Interviewer: The target is an acylphosphatase from Lacrimispora: MKIKKMLKQIRNNYVIEQVRKINIPEFEPDKTMRYHIIFSGRVQRVGFRLEIEQLALRLKLTGWIKNLESGNVEMEIQGMKNKIDYLLEFMNSLKRIKISQMQKDIRTVLNQEEEFKII

The starting design is a minibinder of 91 residues: NNSTARAVERALSQFTEKGLSKLERVFEKMLEVENDPDGKAKVIAFIKELDADDDEEDDDDDEEEALLLSFFFPKAQFKLNILRRFRRARQ

Folding the sequences together gives this model.
């Protein structure tokens, strides 16, 4: 196994454990929304997509996230609005990641999306 | 803290002794060059030397080695201590 792959597995297990330890608050029922979001800033190559994926799984949000060739990150995310807002606020609070701009647009909710994927 | 060490150990349990030996040398190299402004580049070159005998195809994923190493350089000694303790217990 290549050393880079071993280092990725160690980092990933660490991130999973750190997200598992987050004290997620209780959420009141809220409407289901879907957003398309473009993130700009220091958002690639810093574990951004993995941390969003892990937090989305804990919050039971669905969608996908991918890196763009521009250096930006593109995401569609679906679930209770208050949970999506919490996820975005949490990512803005991280010192390792620097989101300089967030372009957020509403999209039509999908009926049978069951997972959050890094693509 | 104990759960953090266990998460690292859980990943280590998936690796062969040869892989763990290579990882130990990489963490030792990180400590050697910890204060070197070119340290990441030196570790990347060292990793390529250690992986020269591995036929596994390189991935084309979007994560560069330099950024991945930035996760490990802080507290490299802590990670090395966990790795050495894990290897001793497994031998």

Where do they meet?

Designer: Mainly along the target's N-terminal helical stretch. Its Ile3, Met6, Leu7, Ile10 and Tyr14 form a hydrophobic strip, bordered by Lys4, Lys8, Arg11 and Glu17, with Arg45 on a nearby loop. All the structures and binding outcomes here are computed, and none has been measured.

Interviewer: What do the binder substitutions Val26 to Ile, Glu65 to Trp and Leu67 to Tyr together do to the interaction?

Designer: Val26 in helix 2 touches target Ile3, while Glu65 and Leu67 in helix 4 touch target Lys4 and Arg45, respectively. The predicted interaction holds. Ile26 and Trp65 keep those partners, and Tyr67 shifts to target Val46 and Gly47, hydrogen bonding to the former's backbone. The start remains the running best.

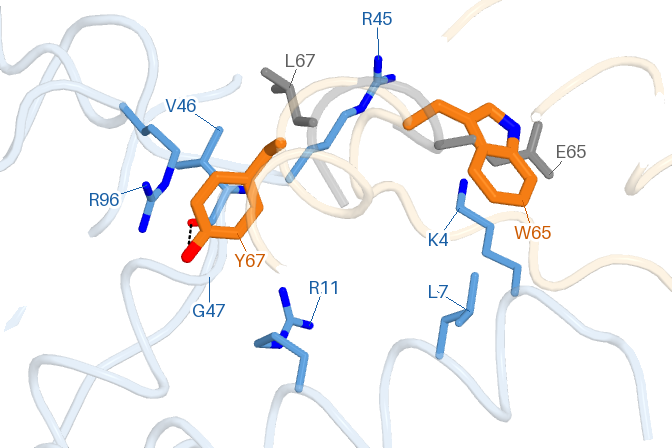
Leu67 to Tyr and Glu65 to Trp near target Lys4, Arg45 and Val46, with old side chains overlaid in gray, new ones orange and target residues blue. In every panel, a dashed line is a polar contact in that particular model; some don't hold up in repeat predictions, and the text doesn't count them.

Interviewer: Does modelled binding drop with Gly19 to Gln, Glu24 to Phe and Lys79 to Met?

Designer: Gly19 in helix 2 grazes target Met6; Glu24 in that helix and Lys79 in helix 5 make no lasting contact. Predicted binding climbs, and all three carry forward. Gln19 rests against target Met6, Met79 reaches target Ile10 and Tyr14, and Phe24 stays off the interface. Fuller coverage of the strip may explain the gain, though no single substitution can take the credit.

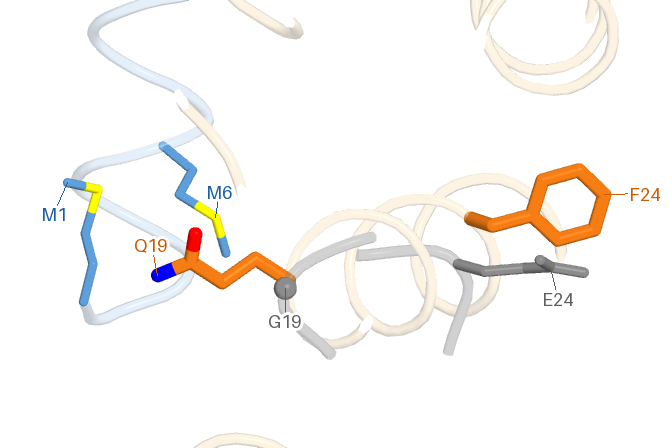
Gly19 to Gln and Glu24 to Phe, with target Met1 and Met6.

Interviewer: Does Ser3 to Lys weaken or strengthen the predicted grip?

Designer: Ser3 in helix 1 hydrogen bonds to target Glu17. The modelled grip is essentially unchanged. Lysine still touches that glutamate but forms neither the hydrogen bond nor a salt bridge, suggesting the bond is dispensable. A tie leaves the running best as it is.

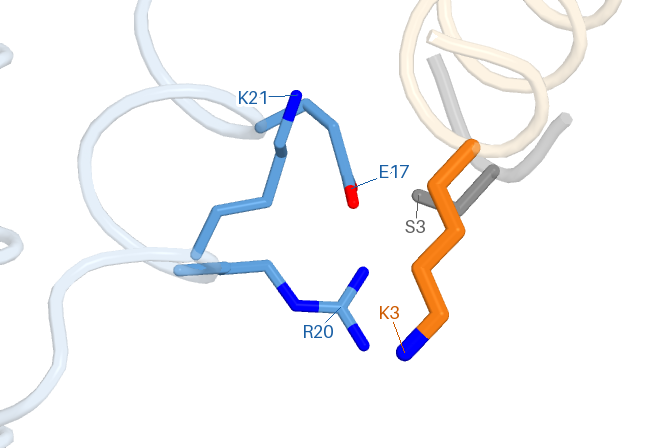
Ser3 to Lys beside target Glu17, Arg20 and Lys21.

Interviewer: Is a variant with Ala7 to Ser, Val8 to Tyr and Glu64 to Asp expected to bind worse?

Designer: In helix 1, Ala7 contacts target Asn13 and Glu17, and Val8 touches target Ile10. Glu64 in helix 4 forms salt bridges with target Lys4 and Lys8. Yes, it is predicted to bind worse, so it is set aside. Ser7 adds a hydrogen bond to target Lys21 and Tyr8 reaches target Tyr14, but Asp64 loses both bridges. Aspartate may be too short, although the helix 1 changes could contribute.

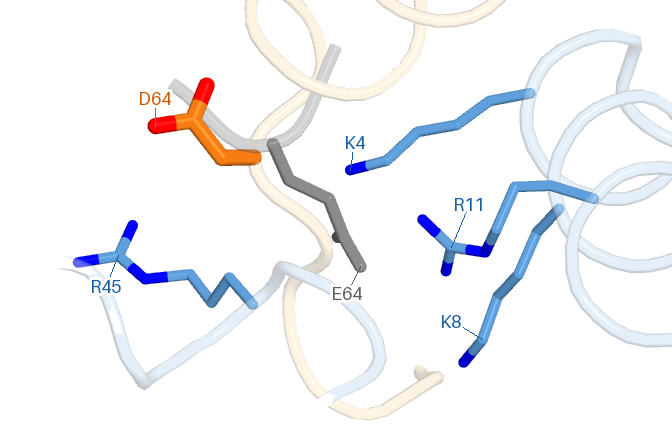
Glu64 to Asp among target Lys4, Lys8, Arg11 and Arg45.

Interviewer: With Glu65 to Leu, is the binder expected to hold on as well as before?

Designer: In the running best, Glu65 only brushes target Lys4. The variant is predicted to hold on even better, and it becomes the running best. Leu65 settles against that lysine, as does binder Leu68. Leucine probably suits the hydrocarbon stem of lysine. The earlier tryptophan brought no gain in its combination, so shape may matter as well as hydrophobicity.

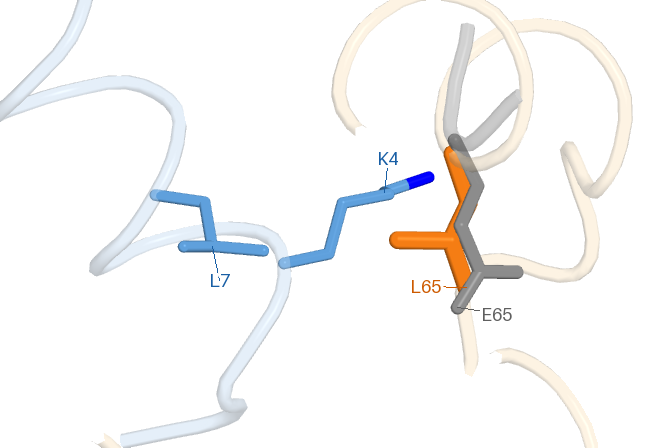
Glu65 to Leu beside target Lys4 and Leu7.

Interviewer: What does Asp54 to Glu do to the interaction?

Designer: Asp54, in a loop, touches and hydrogen bonds with target Met1 and Lys2. Nothing notable happens to the predicted interaction. Glutamate still touches both and keeps the bond to the Met1 backbone, so losing the other bond seems to cost little. Asp54 stays.

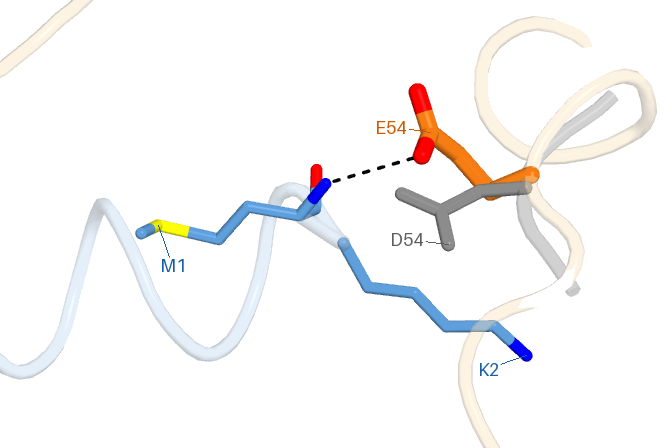
Asp54 to Glu with target Met1 and Lys2.

Interviewer: Judge Phe73 to Met: does predicted binding drop?

Designer: Phe73 sits in helix 4 without a stable target contact. No, computed binding holds steady. Methionine finds no partner either, which probably explains the tie.

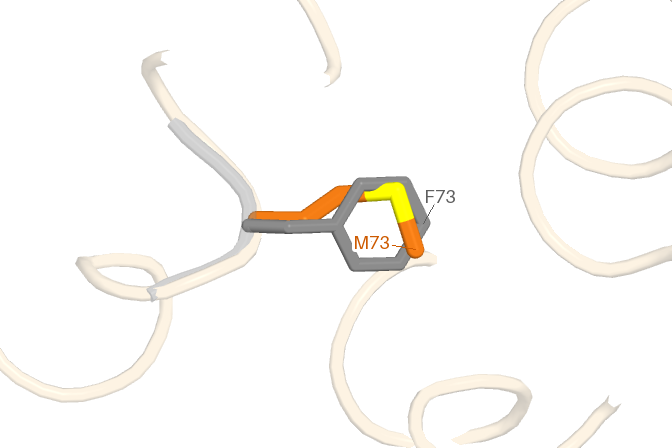
Phe73 to Met, with no target residue close enough to draw.

Interviewer: Does Asn2 to Ser strengthen or weaken the modelled grip?

Designer: Asn2, at the start of helix 1, has no regular partner on the target. The predicted grip is much the same. Serine is equally uninvolved, and the running best stands.

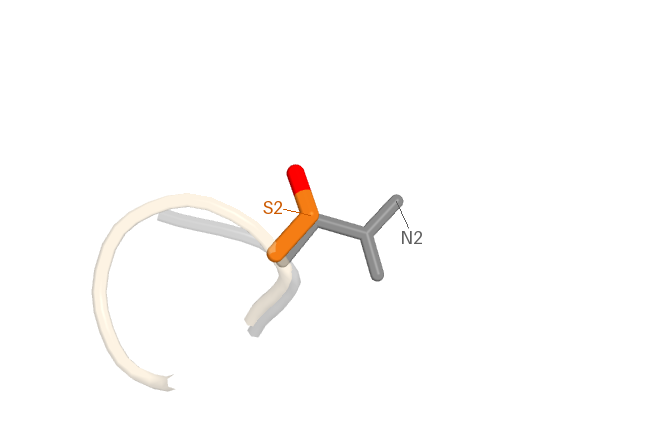
Asn2 to Ser, with no target residue near enough to show.

Interviewer: With Ser3 to Glu, Thr4 to Val and Asp61 to Gln, is the design expected to bind worse?

Designer: In helix 1, Ser3 hydrogen bonds to target Glu17, and Thr4 to target Gln18 and Lys21. Asp61, in a loop, pairs with target Arg45. Yes, predicted binding is far worse, and none is kept. Glu3 puts a negative charge beside the target's glutamate, Val4 lacks the hydroxyl for threonine's bonds, and Gln61 gives up the salt bridge. Binder Asp59 also loses its bridge to target Lys4. Any of these could hurt, and this trial cannot separate them.

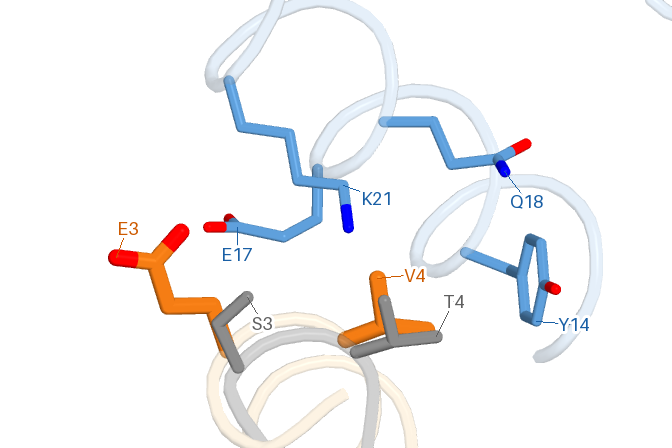
Thr4 to Val and Ser3 to Glu near target Tyr14, Glu17, Gln18 and Lys21.

Interviewer: Is the Phe72 to Met variant still expected to hold on as well?

Designer: Phe72 in helix 4 lies against target Leu7, Ile10 and Arg11. Yes, just as well in the prediction. Methionine reaches the same residues, suggesting that hydrophobic bulk is enough without a ring. Phe72 stays.

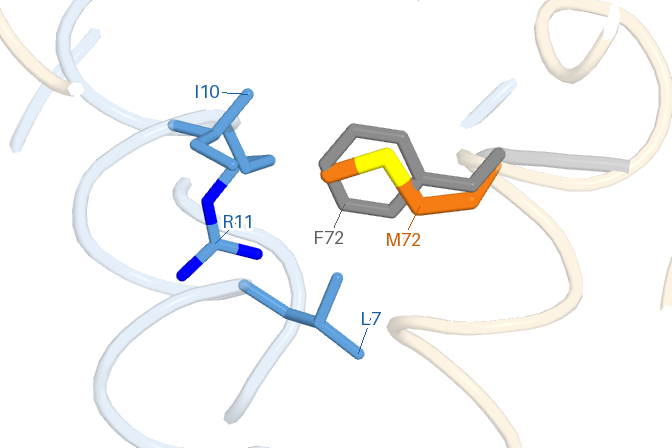
Phe72 to Met against target Leu7, Ile10 and Arg11.

Interviewer: What happens to the interaction with Asp54 to Tyr, Glu64 to Asp and Lys75 to Met?

Designer: Asp54 bonds with target Met1 and Lys2, Glu64 bridges target Lys4 and Lys8, and Lys75, in a loop, touches target Tyr14. The modelled interaction loosens greatly, so the set is dropped. Tyr54 keeps its neighbours but loses its hydrogen bonds, and Met75 keeps its contact. Asp64 again loses both bridges, while binder Asp59 and Asp61 lose theirs too. Two setbacks now share Glu64 to Asp, which casts suspicion on it without isolating it.

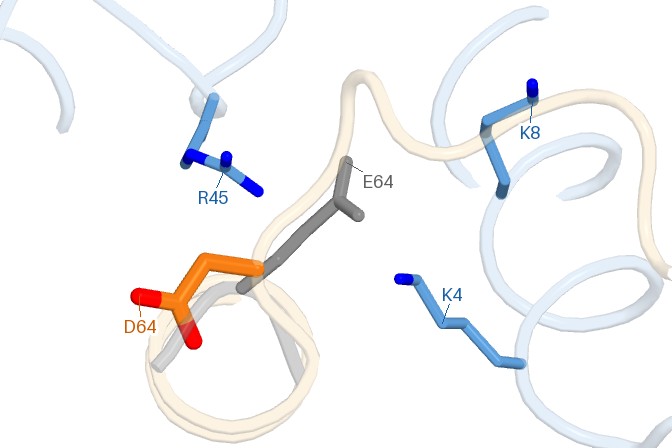
Glu64 to Asp with target Lys4, Lys8 and Arg45.

Interviewer: Does computed binding fall with Gln19 to Asn, Leu65 to Ile and Met79 to Phe?

Designer: Gln19 touches target Met6, Leu65 target Lys4, and Met79 target Ile10 and Tyr14. No, predicted binding stays level, and the running best is unchanged. Each replacement keeps those partners, so these positions appear to accept related side chains.

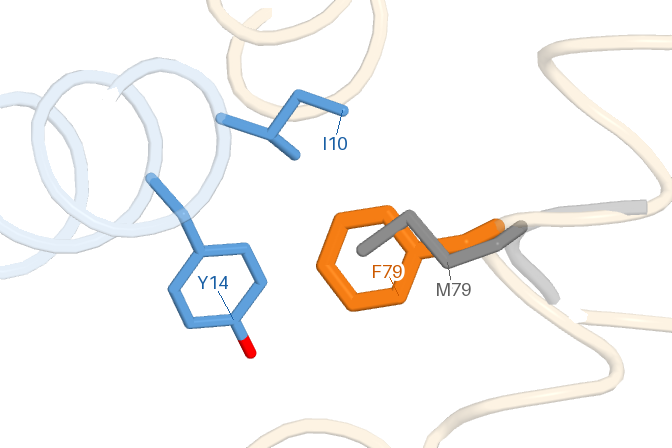
Met79 to Phe beside target Ile10 and Tyr14.

Interviewer: Do Lys18 to Arg, Gln19 to Glu and Asp54 to Ser weaken or strengthen the predicted grip?

Designer: Lys18 in helix 2 has no lasting contact, Gln19 meets target Met6, and Asp54 holds target Met1 and Lys2. Neither: the computed grip is essentially unchanged. Arg18 remains unengaged, while Glu19 keeps its contact and adds a hydrogen bond to the backbone of target Met1. Ser54 merely touches target Lys2. The gain and loss might cancel, or both might be minor.

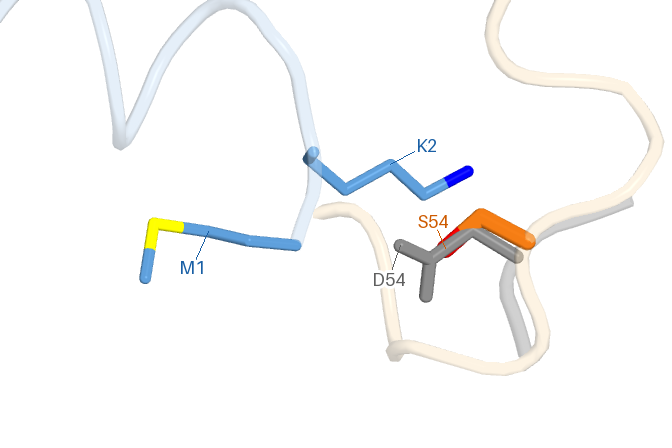
Asp54 to Ser near target Met1 and Lys2.

Interviewer: Is the Met79 to Trp variant predicted to bind worse?

Designer: Met79 covers target Ile10 and Tyr14. No, it is expected to bind about equally. Tryptophan covers the same pair, so there seems to be room for a larger hydrophobic group but no reward. Met79 stays.

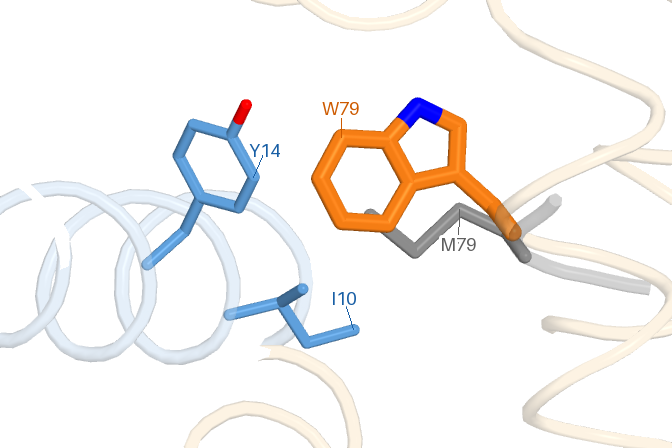
Met79 to Trp against target Ile10 and Tyr14.

Interviewer: Is the binder expected to hold on as well with Asp54 to Phe?

Designer: Asp54 has those hydrogen bonds with target Met1 and Lys2. Yes, the predicted hold is just as good. Phenylalanine touches both without either bond. That suggests the bonds are optional, and makes their loss with tyrosine a poor explanation for the earlier large drop.

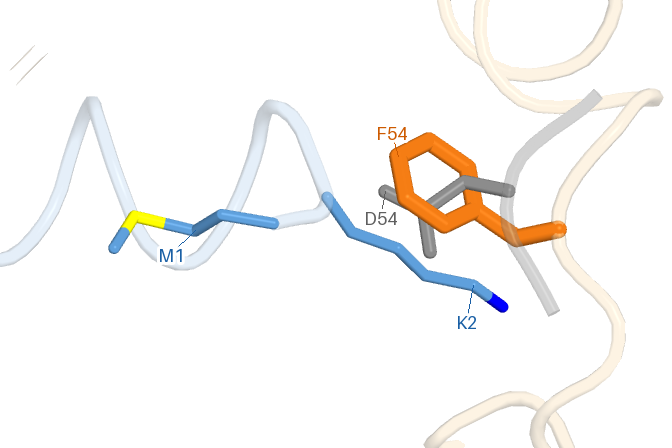
Asp54 to Phe beside target Met1 and Lys2.

Interviewer: What do Gln19 to Ile, Leu23 to Met and Glu63 to Tyr do to the interaction?

Designer: In helix 2, Gln19 touches target Met6, and Leu23 spans target Met6, Leu7 and Ile10. Glu63 in helix 4 forms a salt bridge with target Arg45. The modelled interaction holds, with no new running best. All three keep their neighbours, though Tyr63 cannot form the bridge, so that charge pair appears expendable here.

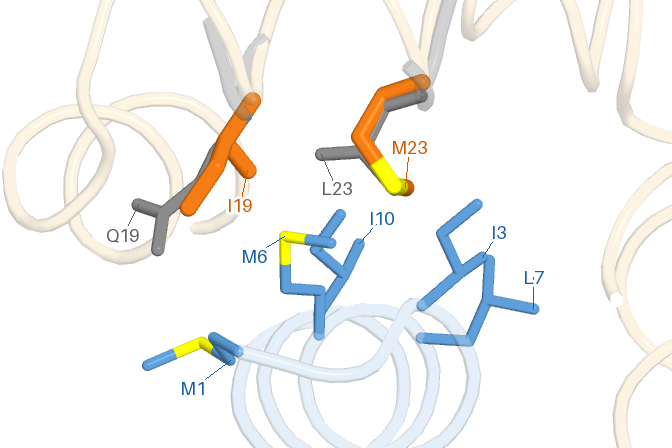
Leu23 to Met and Gln19 to Ile near target Met6, Leu7 and Ile10.

Interviewer: Judge Ala11 to Val: does modelled binding drop?

Designer: Ala11 in helix 1 sits against target Ile10 and Asn13. No, predicted binding holds steady. Valine also reaches target Gln9, but binder Leu12 loses touch with target Ile10 and other helix 1 contacts slip, perhaps offsetting the addition.

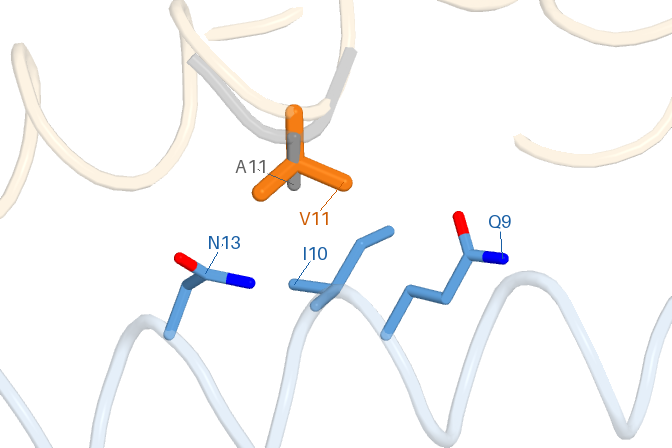
Ala11 to Val with target Gln9, Ile10 and Asn13.

Interviewer: Does Phe15 to Met weaken or strengthen the computed grip?

Designer: Phe15, in a loop, contacts target Met1, Met6, Gln9 and Ile10. Neither, according to the prediction. Methionine keeps all but target Gln9, which binder Ala11 picks up, so a flexible hydrophobic side chain seems adequate. Phe15 stays.

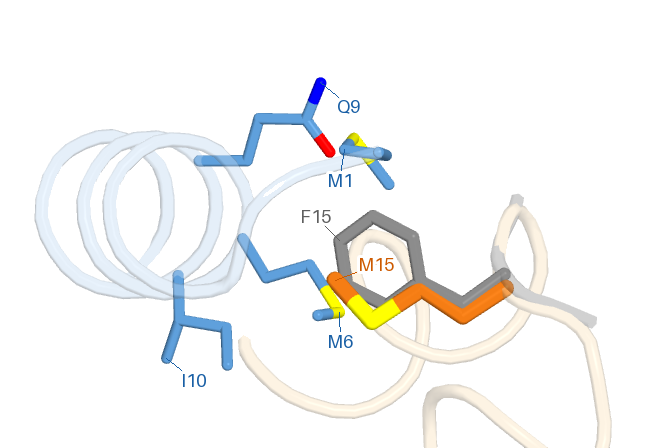
Phe15 to Met among target Met1, Met6, Gln9 and Ile10.

Interviewer: Which design is best overall?

Designer: The one carrying Gly19 to Gln, Glu24 to Phe, Lys79 to Met and Glu65 to Leu, predicted to bind far better than the start: NNSTARAVERALSQFTEKQLSKLFRVFEKMLEVENDPDGKAKVIAFIKELDADDDEEDDDDDEELALLLSFFFPKAQFMLNILRRFRRARQ

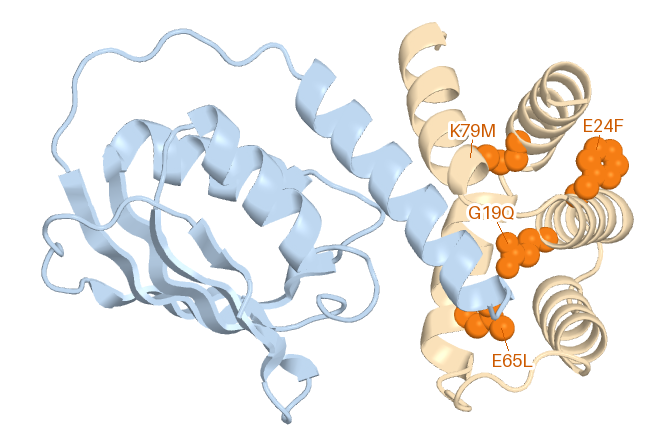
The whole final complex, with the target pale blue, the binder pale orange and side chains that differ from the start as orange spheres.

Interviewer: What does this target want from a binder?

Designer: The predictions favor hydrophobic cover along the target's strip from Ile3 to Tyr14, supplied by binder residues including Phe15, Leu23, Leu68, Phe71, Phe72 and Met79. Methionine is tolerated at binder positions 15, 23 and 72, aromatic rings at 79, and various side chains reaching target Met6 at 19. The one isolated gain is leucine at 65, against target Lys4.

Around the strip, they favor keeping binder Glu64, long enough to reach target Lys4 and Lys8, along with acidic Asp59 and Asp61 and the hydroxyl of Thr4. Binder position 54 is fairly permissive. They argue against shortening Glu64, placing an acid beside target Glu17, or removing the polar contacts of binder Thr4 and Asp61, though each of those warnings comes from substitutions made in combination.